# Antibody mutations at the interface with a DUF4290 protein

The target is a DUF4290 domain-containing protein from the Bacteroidota/Chlorobiota group.

Target sequence: MFVEQKKPKDFDCGYNLDRMIDSLPRIEDEDERIEYAERAVGLIKQSHPGWVDENGDSKEAWNHFFHLADYDPTEYGITNPFNE

Starting antibody Fv, with heavy chain (HC) and light chain (LC) each numbered sequentially: VH: EVQLVESGGGLVQPGGSLRLSCAASGFPFEKIFMNWVRQAPGKGLEWVGEIRAKRRKYTTHYAESVKGRFTISRDDSKNSLYLQMNSLKTEDTAVYYCAREQAPYWLVNNENDLTMPWGQGTTVTVSS VL: DIVMTQTPLSLSVTPGQPASISCKSSQSVQTSFGFYKLNWVLQKPGQSPQRLIYEASNRDSGVPDRFSGSGSGTDFTLKISRVEAEDVGVYYCMQSLRLYTFGQGTKLEIK

Predicted complex (target, then binder):
Amino acid sequence: MFVEQKKPKDFDCGYNLDRMIDSLPRIEDEDERIEYAERAVGLIKQSHPGWVDENGDSKEAWNHFFHLADYDPTEYGITNPFNE
Amino acid sequence: EVQLVESGGGLVQPGGSLRLSCAASGFPFEKIFMNWVRQAPGKGLEWVGEIRAKRRKYTTHYAESVKGRFTISRDDSKNSLYLQMNSLKTEDTAVYYCAREQAPYWLVNNENDLTMPWGQGTTVTVSS
Amino acid sequence: DIVMTQTPLSLSVTPGQPASISCKSSQSVQTSFGFYKLNWVLQKPGQSPQRLIYEASNRDSGVPDRFSGSGSGTDFTLKISRVEAEDVGVYYCMQSLRLYTFGQGTKLEIK
Repeated sequence: MFVEQKKPKDFDCGYNLDRMIDSLPRIEDEDERIEYAERAVGLIKQSHPGWVDENGDSKEAWNHFFHLADYDPTEYGITNPFNE
Repeated sequence: EVQLVESGGGLVQPGGSLRLSCAASGFPFEKIFMNWVRQAPGKGLEWVGEIRAKRRKYTTHYAESVKGRFTISRDDSKNSLYLQMNSLKTEDTAVYYCAREQAPYWLVNNENDLTMPWGQGTTVTVSS
Repeated sequence: DIVMTQTPLSLSVTPGQPASISCKSSQSVQTSFGFYKLNWVLQKPGQSPQRLIYEASNRDSGVPDRFSGSGSGTDFTLKISRVEAEDVGVYYCMQSLRLYTFGQGTKLEIK
């Protein structure tokens, strides 16, 4: 039986990013959770190279990560490095 | 190119103190976790501790064998890593390496930042 | 602490022949998202250590493709398809899931 597939939240990043972001609350270890969040931001940077500055930093990619999450990432120890 | 240069090693008596330094260049030091690893004469590698970057609030972790005696610090403005060693014991005799953790590809744009380079080491001898 | 156990501790190989080194961890080195925090490090004579493999099977930049890593769970293997004289040294496996722990090392020599 075919199950309806959701459209990705960011078409440039596809379903892999959506799955990564949605899985973060279920990762019990805080260090692993933060690493996986940083990997998700990395995918955003790869798909949006115009958002990345000469040092490899991207406030836009982190803002986009927080926009795509259906939950508050700060409750899970994930903070936007450019807002602190 | 990436360079890590350790200094500050020497001969010290048991119970003494030494401070090691590691000068880093050729990569965005402020983004990278740093480690100290040691190698006793004729023995294998032993992790000593790590210090994380600003994004992880500079937290430190230590091997049980050095906890409470060793303190790792860093100064991002000087691209420098430090190891303060107190209450030294003969079993602390080793070559001490500073080692960069691999920068995750998602934090950097340079392939050279995807490696895990080590310095050449500085020798600490604890002997009476 | 996660204990890393290597076998063999010493290996003597004719040039051009394959070599295989085993590493077993006392508990899983896998993250909850499926990556193995298992690394292979080489220390050539008179040199500082250098990493060859990360995440069990990924070669670092500049590492020849004759080196390959594999494994899962707690059992990992480094293979060299054709040993060359420049491959001599001591090979360590290292876990980086919970801090860092090295294996005892495997000395590779050319006979």

None of these binders has been made or assayed, so all structures and effects on binding are predictions.

## CDR-H3 and the light-chain loops

Problem 1. HC Asn109 only grazes target Val52, Asp53 and Gly56, while LC Phe33 rests against target Glu32, Glu35, Tyr36 and Arg39. What does HC Asn109Trp/LC Phe33Val do?

Solution. Predicted affinity is higher, and this candidate becomes the parent for subsequent mutations. The antibody repositions, with HC Trp109 against target Pro49 and Val52, and LC Val33 against Ile27 and Tyr36. HC Trp106 leaves target Arg39, meets Val41 and Trp62, and hydrogen-bonds to Glu38. Better nonpolar packing may explain the gain, but neither mutation can be credited alone.

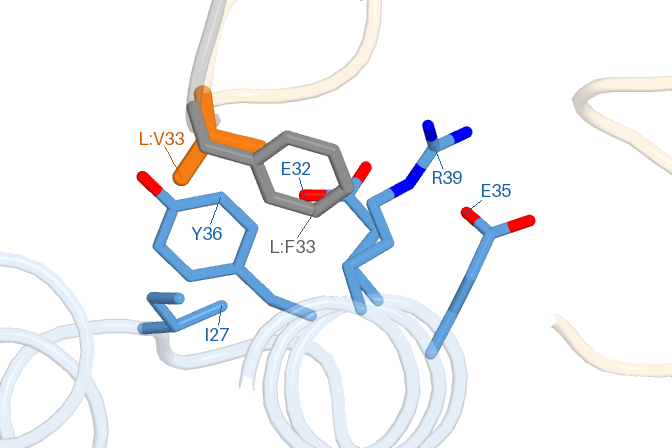
LC Phe33Val with target Ile27, Glu32, Glu35, Tyr36 and Arg39, showing the old side chain in gray, the new in orange and target residues in blue. Dashes in these pictures mark polar contacts in a single prediction; only those that persist from model to model count as bonds in the text.

Problem 2. LC Glu55, in CDR-L2, forms a salt bridge with target Arg39. How does LC Glu55Ser compare with the parent?

Solution. It is expected to be a much weaker binder, and no reliable binding mode emerges. Serine is short and neutral, so losing the charge pair is the likely cause.

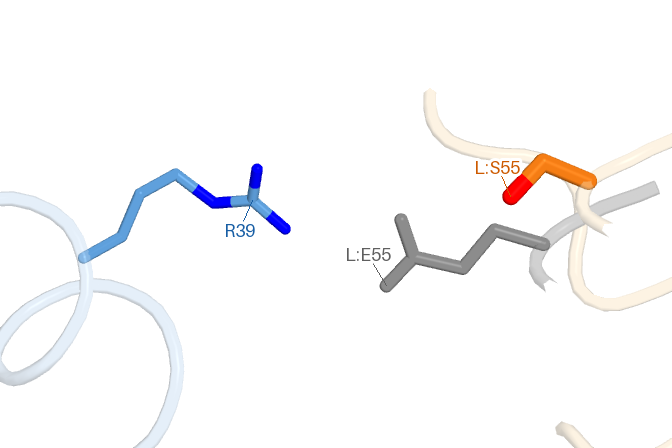
LC Glu55Ser beside target Arg39.

Problem 3. LC Ser32, in CDR-L1, hydrogen-bonds to target Glu32 through both backbone and side chain. What follows from LC Ser32Val?

Solution. The mutation is computed to be unfavorable. Valine keeps the backbone bond and touches target Ile27, but the pose shifts and HC Trp106 loses target Pro81 and Phe82. The hydroxyl's bond appears to be worth more than the added nonpolar contact.

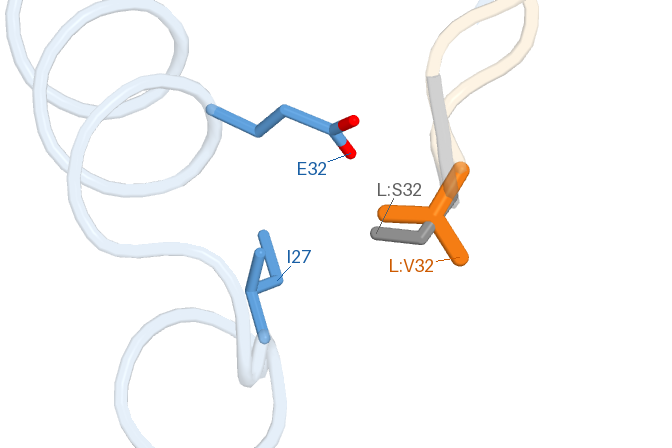
LC Ser32Val with target Ile27 and Glu32.

## Heavy-chain contacts near target Asp31 and Lys45

Problem 4. HC Arg52, in CDR-H2, pairs with target Asp31, and HC Leu107, in CDR-H3, brushes target Lys45, Gly56 and Asp57. How does HC Arg52Pro/Leu107Phe fare?

Solution. Predicted affinity is lower. HC Phe107 lies against target Gly56 and Asp57, with its backbone bonded to Lys45, while HC Pro52 makes no lasting contact. The lost salt bridge or proline's backbone constraint could be responsible, though the two mutations are not separated.

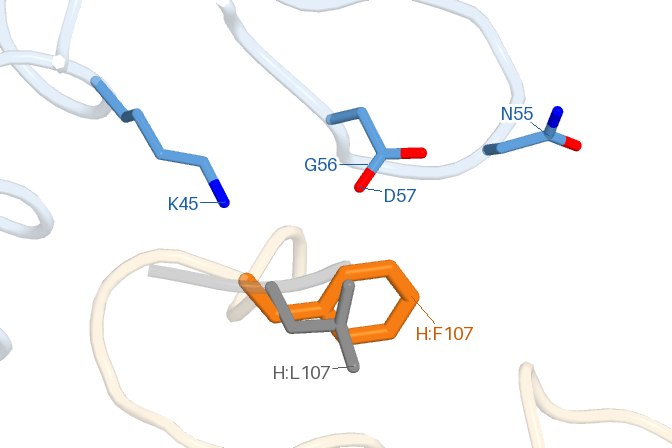
HC Leu107Phe with target Lys45, Asn55, Gly56 and Asp57.

## CDR-L1 and CDR-H3 along the target helix

Problem 5. LC Thr31 sits against target Glu32. What is the effect of LC Thr31Leu?

Solution. It is computed to be strongly unfavorable, and the antibody cannot be placed with confidence. A larger, wholly nonpolar side chain may fit poorly beside the glutamate, but there are no modelled contacts to confirm this.

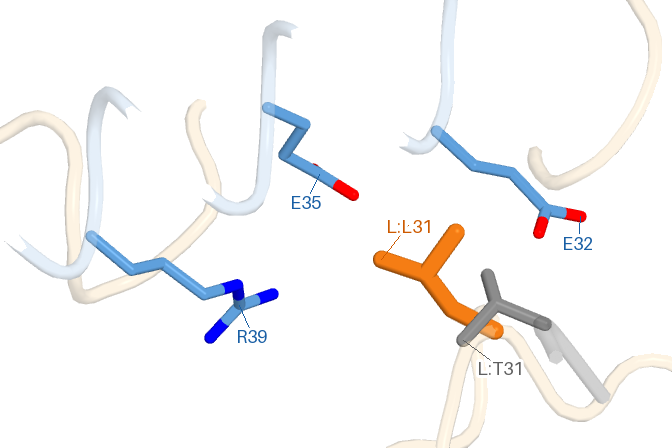
LC Thr31Leu laid onto the parent's pose, with target Glu32, Glu35 and Arg39.

Problem 6. LC Lys37 forms a salt bridge with target Glu35 but lies near the like charge of target Arg39. What happens with LC Lys37Tyr?

Solution. The candidate is expected to be a weaker binder. Tyrosine touches target Glu35 and hydrogen-bonds to it. The heavy chain gains some polar contacts, but HC Trp106 loses target Pro81 and Phe82. The lysine's salt bridge seems to outweigh the nearby repulsion.

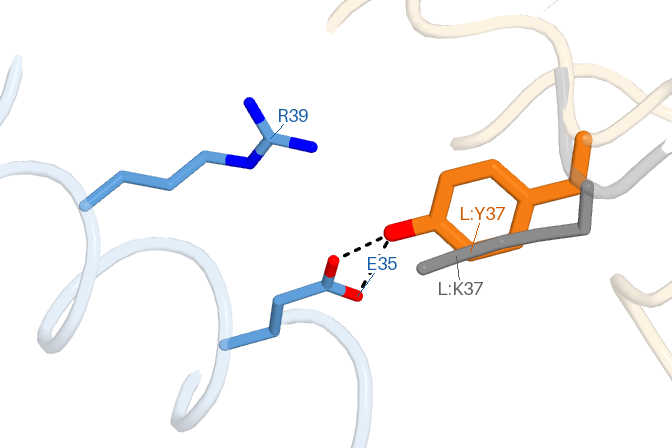
LC Lys37Tyr with target Glu35 and Arg39.

Problem 7. LC Phe35 leans on target Tyr36 and Arg39. How does the larger ring of LC Phe35Trp perform?

Solution. Predicted affinity is lower. Tryptophan keeps both partners and adds target Glu35, while the LC Val33 backbone gains a bond to target Glu32. These contacts do not explain the decline.

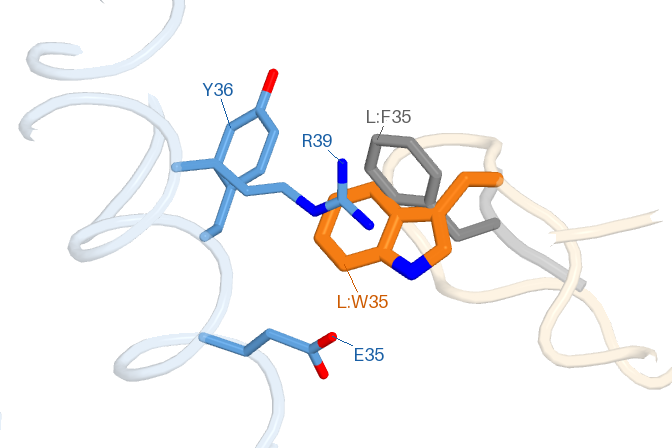
LC Phe35Trp with target Glu35, Tyr36 and Arg39.

Problem 8. HC Trp106 nestles among target Glu38, Val41, Trp62, Pro81 and Phe82, hydrogen-bonding to Glu38 and, through its backbone, to Lys45. LC Phe35 contacts target Tyr36 and Arg39. What does HC Trp106Met/LC Phe35Leu do?

Solution. The pair is computed to be unfavorable. In a shifted pose, leucine keeps the phenylalanine's partners. Methionine retains target Glu38, Val41, Trp62 and Lys45, but misses Pro81 and Phe82, and its bond to Glu38 runs between backbones. Losing the broad indole ring is a plausible cause, although leucine may contribute.

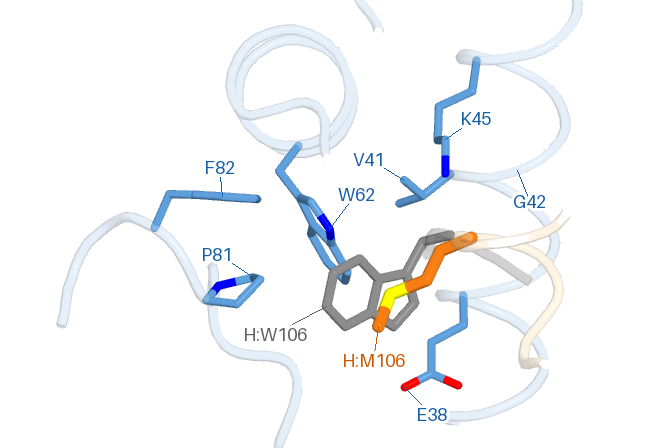
HC Trp106Met with target Glu38, Val41, Gly42, Lys45, Trp62, Pro81 and Phe82.

Problem 9. HC Pro104 scarcely reaches target Glu38, and LC Ser32 hydrogen-bonds to target Glu32. How does HC Pro104Gly/LC Ser32Arg compare?

Solution. It is expected to be a weaker binder. The pose changes, and glycine has no stable partner. Arginine keeps the backbone bond and touches target Ile27, but approaches the positive Arg26. Like valine here, it lacks serine's hydroxyl. Repulsion or a looser CDR-H3 could add to the cost.

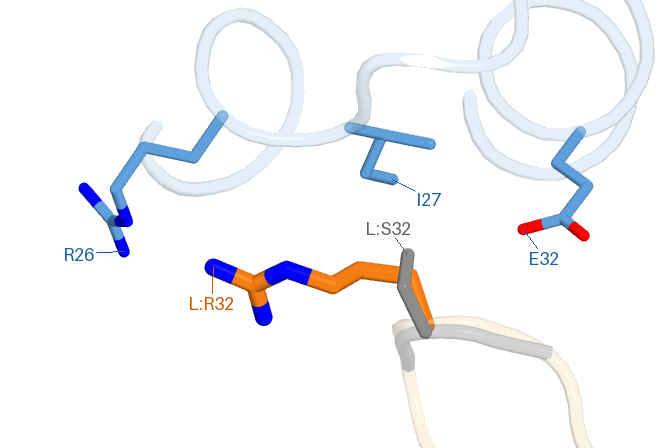
LC Ser32Arg with target Arg26, Ile27 and Glu32, the parent laid onto the new pose.

## Lysine and tryptophan contacts

Problem 10. HC Lys54, in CDR-H2, forms a salt bridge with target Glu84. What comes of HC Lys54Leu?

Solution. Predicted affinity is essentially unchanged, and the parent is retained. Leucine makes no persistent contact. Glu84 ends the target chain and may be mobile, which would make a bridge to it worth little.

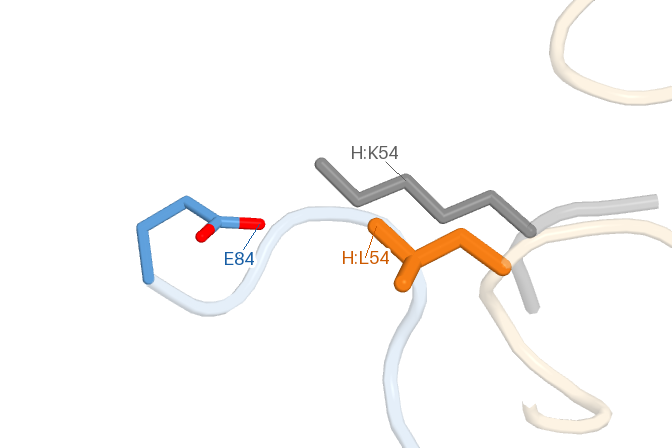
HC Lys54Leu beside target Glu84.

Problem 11. LC Lys37 pairs with target Glu35, close to Arg39. How does LC Lys37Thr fare?

Solution. Predicted affinity is much lower, with no dependable pose. Threonine and tyrosine both remove the charge, but threonine is probably also too short to reach target Glu35, which could explain its larger penalty.

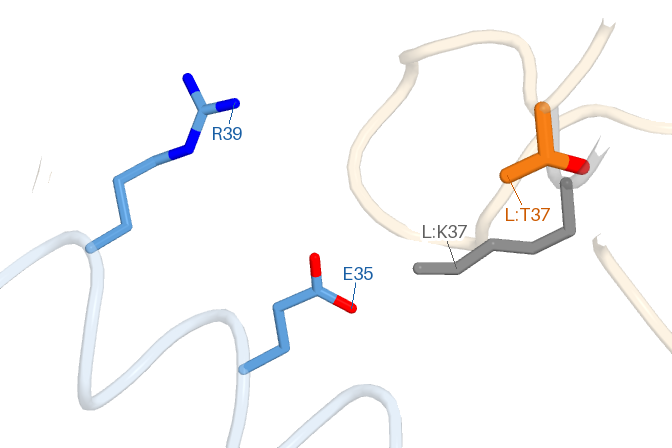
LC Lys37Thr with target Glu35 and Arg39.

Problem 12. HC Trp106 spans target Glu38, Val41, Trp62, Pro81 and Phe82, while LC Lys37 bridges to target Glu35. What does HC Trp106Phe/LC Lys37Tyr do?

Solution. The combination is computed to be strongly unfavorable and yields no trustworthy complex. LC Lys37Tyr alone costs less, suggesting that HC Trp106Phe adds to the loss. Phenylalanine is smaller and lacks the ring NH that can bond to target Glu38.

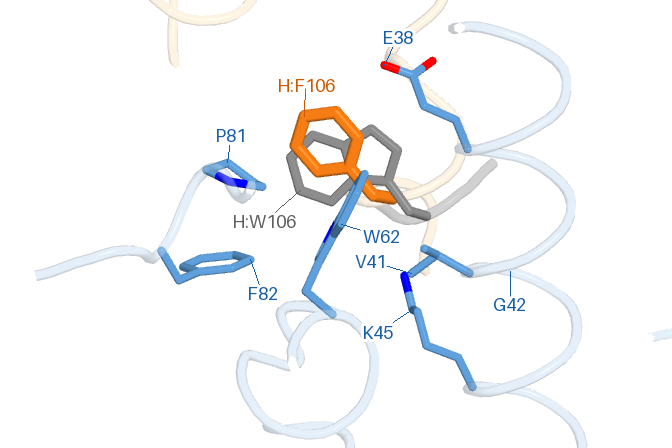
HC Trp106Phe with target Glu38, Val41, Gly42, Lys45, Trp62, Pro81 and Phe82.

## CDR-H3 at target Arg39

Problem 13. HC Tyr105 lies against target Arg39 and hydrogen-bonds to it. What is the effect of HC Tyr105Ala?

Solution. This candidate is expected to be a weaker binder. Alanine holds no steady contact, and the antibody shifts. HC Trp106 moves onto target Arg39, giving up Val41, Trp62 and its bond to Glu38. The tyrosine may therefore help position its neighbor.

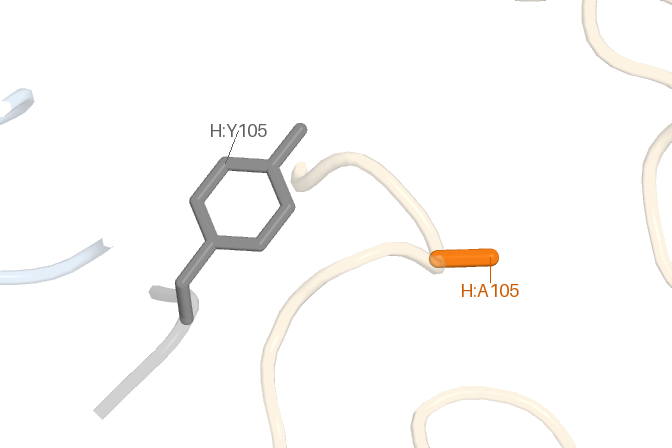
HC Tyr105Ala, the parent laid onto the new pose, with no target residue near enough to draw.

Problem 14. HC Tyr105Glu puts a negative charge in place of the ring that meets target Arg39. How does it compare?

Solution. It is computed to be unfavorable. Glutamate forms no lasting contact, even with the arginine, and in the altered pose HC Trp106 loses target Pro81 and Phe82. Opposite charge apparently cannot replace the ring's shape and reach.

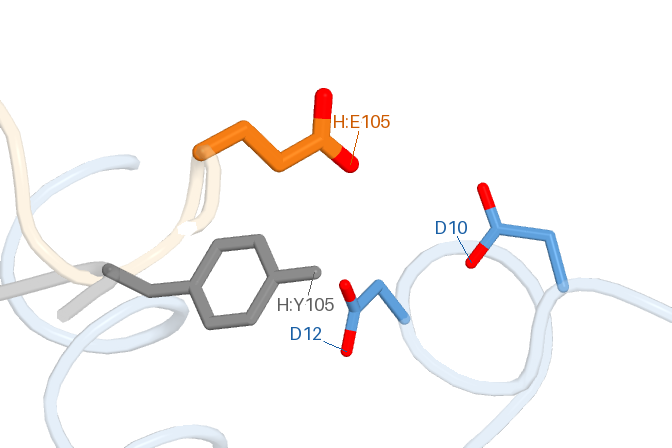
HC Tyr105Glu with target Asp10 and Asp12, the parent laid onto the new pose.

Problem 15. HC Tyr105Gln replaces the same partner of target Arg39 with a neutral amide. What results?

Solution. Predicted affinity is lower. Glutamine only skims target Gln46, and as the pose moves, HC Trp106 trades target Val41, Trp62 and its Glu38 bond for Glu35 and Arg39. All three replacements suggest that the tyrosine helps keep CDR-H3 in place.

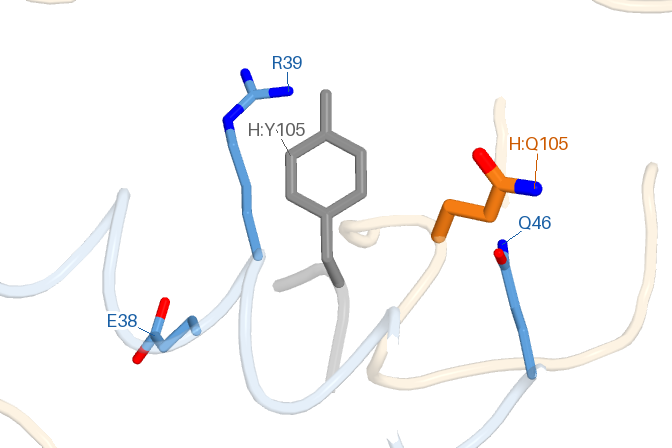
HC Tyr105Gln with target Glu38, Arg39 and Gln46.

## CDR-H2 and CDR-H1

Problem 16. HC Arg55, in CDR-H2, forms a salt bridge with target Glu38. What happens with HC Arg55Tyr?

Solution. The mutation is computed to be favorable, and the candidate becomes the parent. Tyrosine hydrogen-bonds to target Glu38 and rests on Pro81. Keeping a polar link while adding ring packing probably more than repays the lost charge.

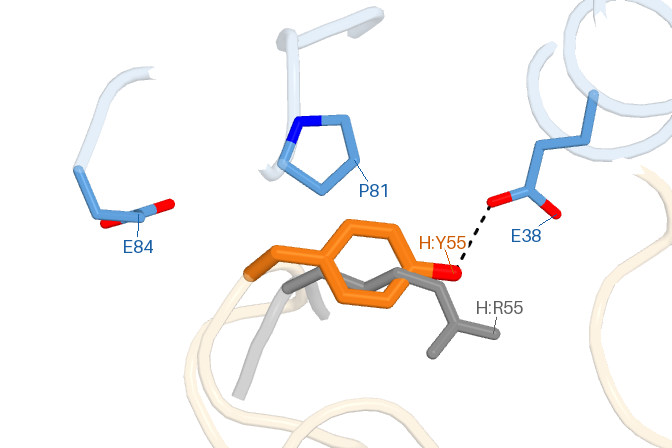
HC Arg55Tyr with target Glu38, Pro81 and Glu84.

Problem 17. HC Lys31, in CDR-H1, makes only glancing contact with target Asp57 and Phe82 in this parent. How does HC Lys31Tyr fare?

Solution. The candidate is expected to be a stronger binder and is kept. Tyrosine settles against target Pro81 and Phe82. The HC Trp106 backbone gains a bond to target Ser58, while those of HC Leu107 and HC Val108 lose theirs to target Lys45. An aromatic ring likely suits this nonpolar patch better than lysine does.

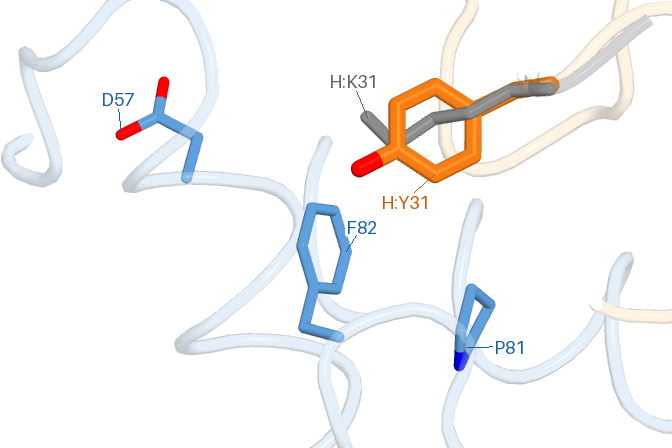
HC Lys31Tyr with target Asp57, Pro81 and Phe82.

## The whole interface

The best design carries HC Lys31Tyr/Arg55Tyr/Asn109Trp and LC Phe33Val, and its predicted affinity is much higher than that of the starting antibody.

Its sequence: VH: EVQLVESGGGLVQPGGSLRLSCAASGFPFEYIFMNWVRQAPGKGLEWVGEIRAKYRKYTTHYAESVKGRFTISRDDSKNSLYLQMNSLKTEDTAVYYCAREQAPYWLVWNENDLTMPWGQGTTVTVSS VL: DIVMTQTPLSLSVTPGQPASISCKSSQSVQTSVGFYKLNWVLQKPGQSPQRLIYEASNRDSGVPDRFSGSGSGTDFTLKISRVEAEDVGVYYCMQSLRLYTFGQGTKLEIK

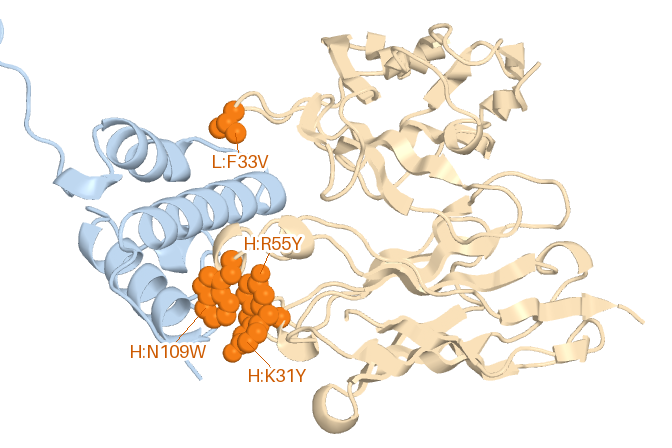
The final complex, with the target pale blue, the binder pale orange and side chains that differ from the start as orange spheres.

The predictions favor an aromatic heavy-chain surface. HC Trp106 reaches across target Val41, Trp62, Pro81 and Phe82 while bonding to Glu38, and HC Tyr105 holds target Arg39. Tyrosines at HC positions 31 and 55 cover the target's Pro81 and Phe82 patch. HC Trp109, which ends up against target Lys45, and LC Val33 are supported only as a pair.

On the light chain, the predictions favor small polar residues and matched charges: LC Thr31 and LC Ser32 at target Glu32, LC Lys37 opposite target Glu35, and LC Glu55 opposite target Arg39. Phenylalanine is preferred to tryptophan at LC position 35. Arginines complete the modelled interface, HC Arg52 and HC Arg56 at target Asp31 and LC Arg98 at target Asp29 and Glu32, although none is varied alone.

The changes to avoid are larger nonpolar residues at LC positions 31 and 32, loss of charge at LC positions 37 and 55, and smaller side chains at HC position 105 and probably 106. Salt bridges need judging individually: those to target Glu35 and Arg39 appear important, the one to Glu84 appears dispensable, and at Glu38 the predictions prefer a tyrosine that both hydrogen-bonds and packs.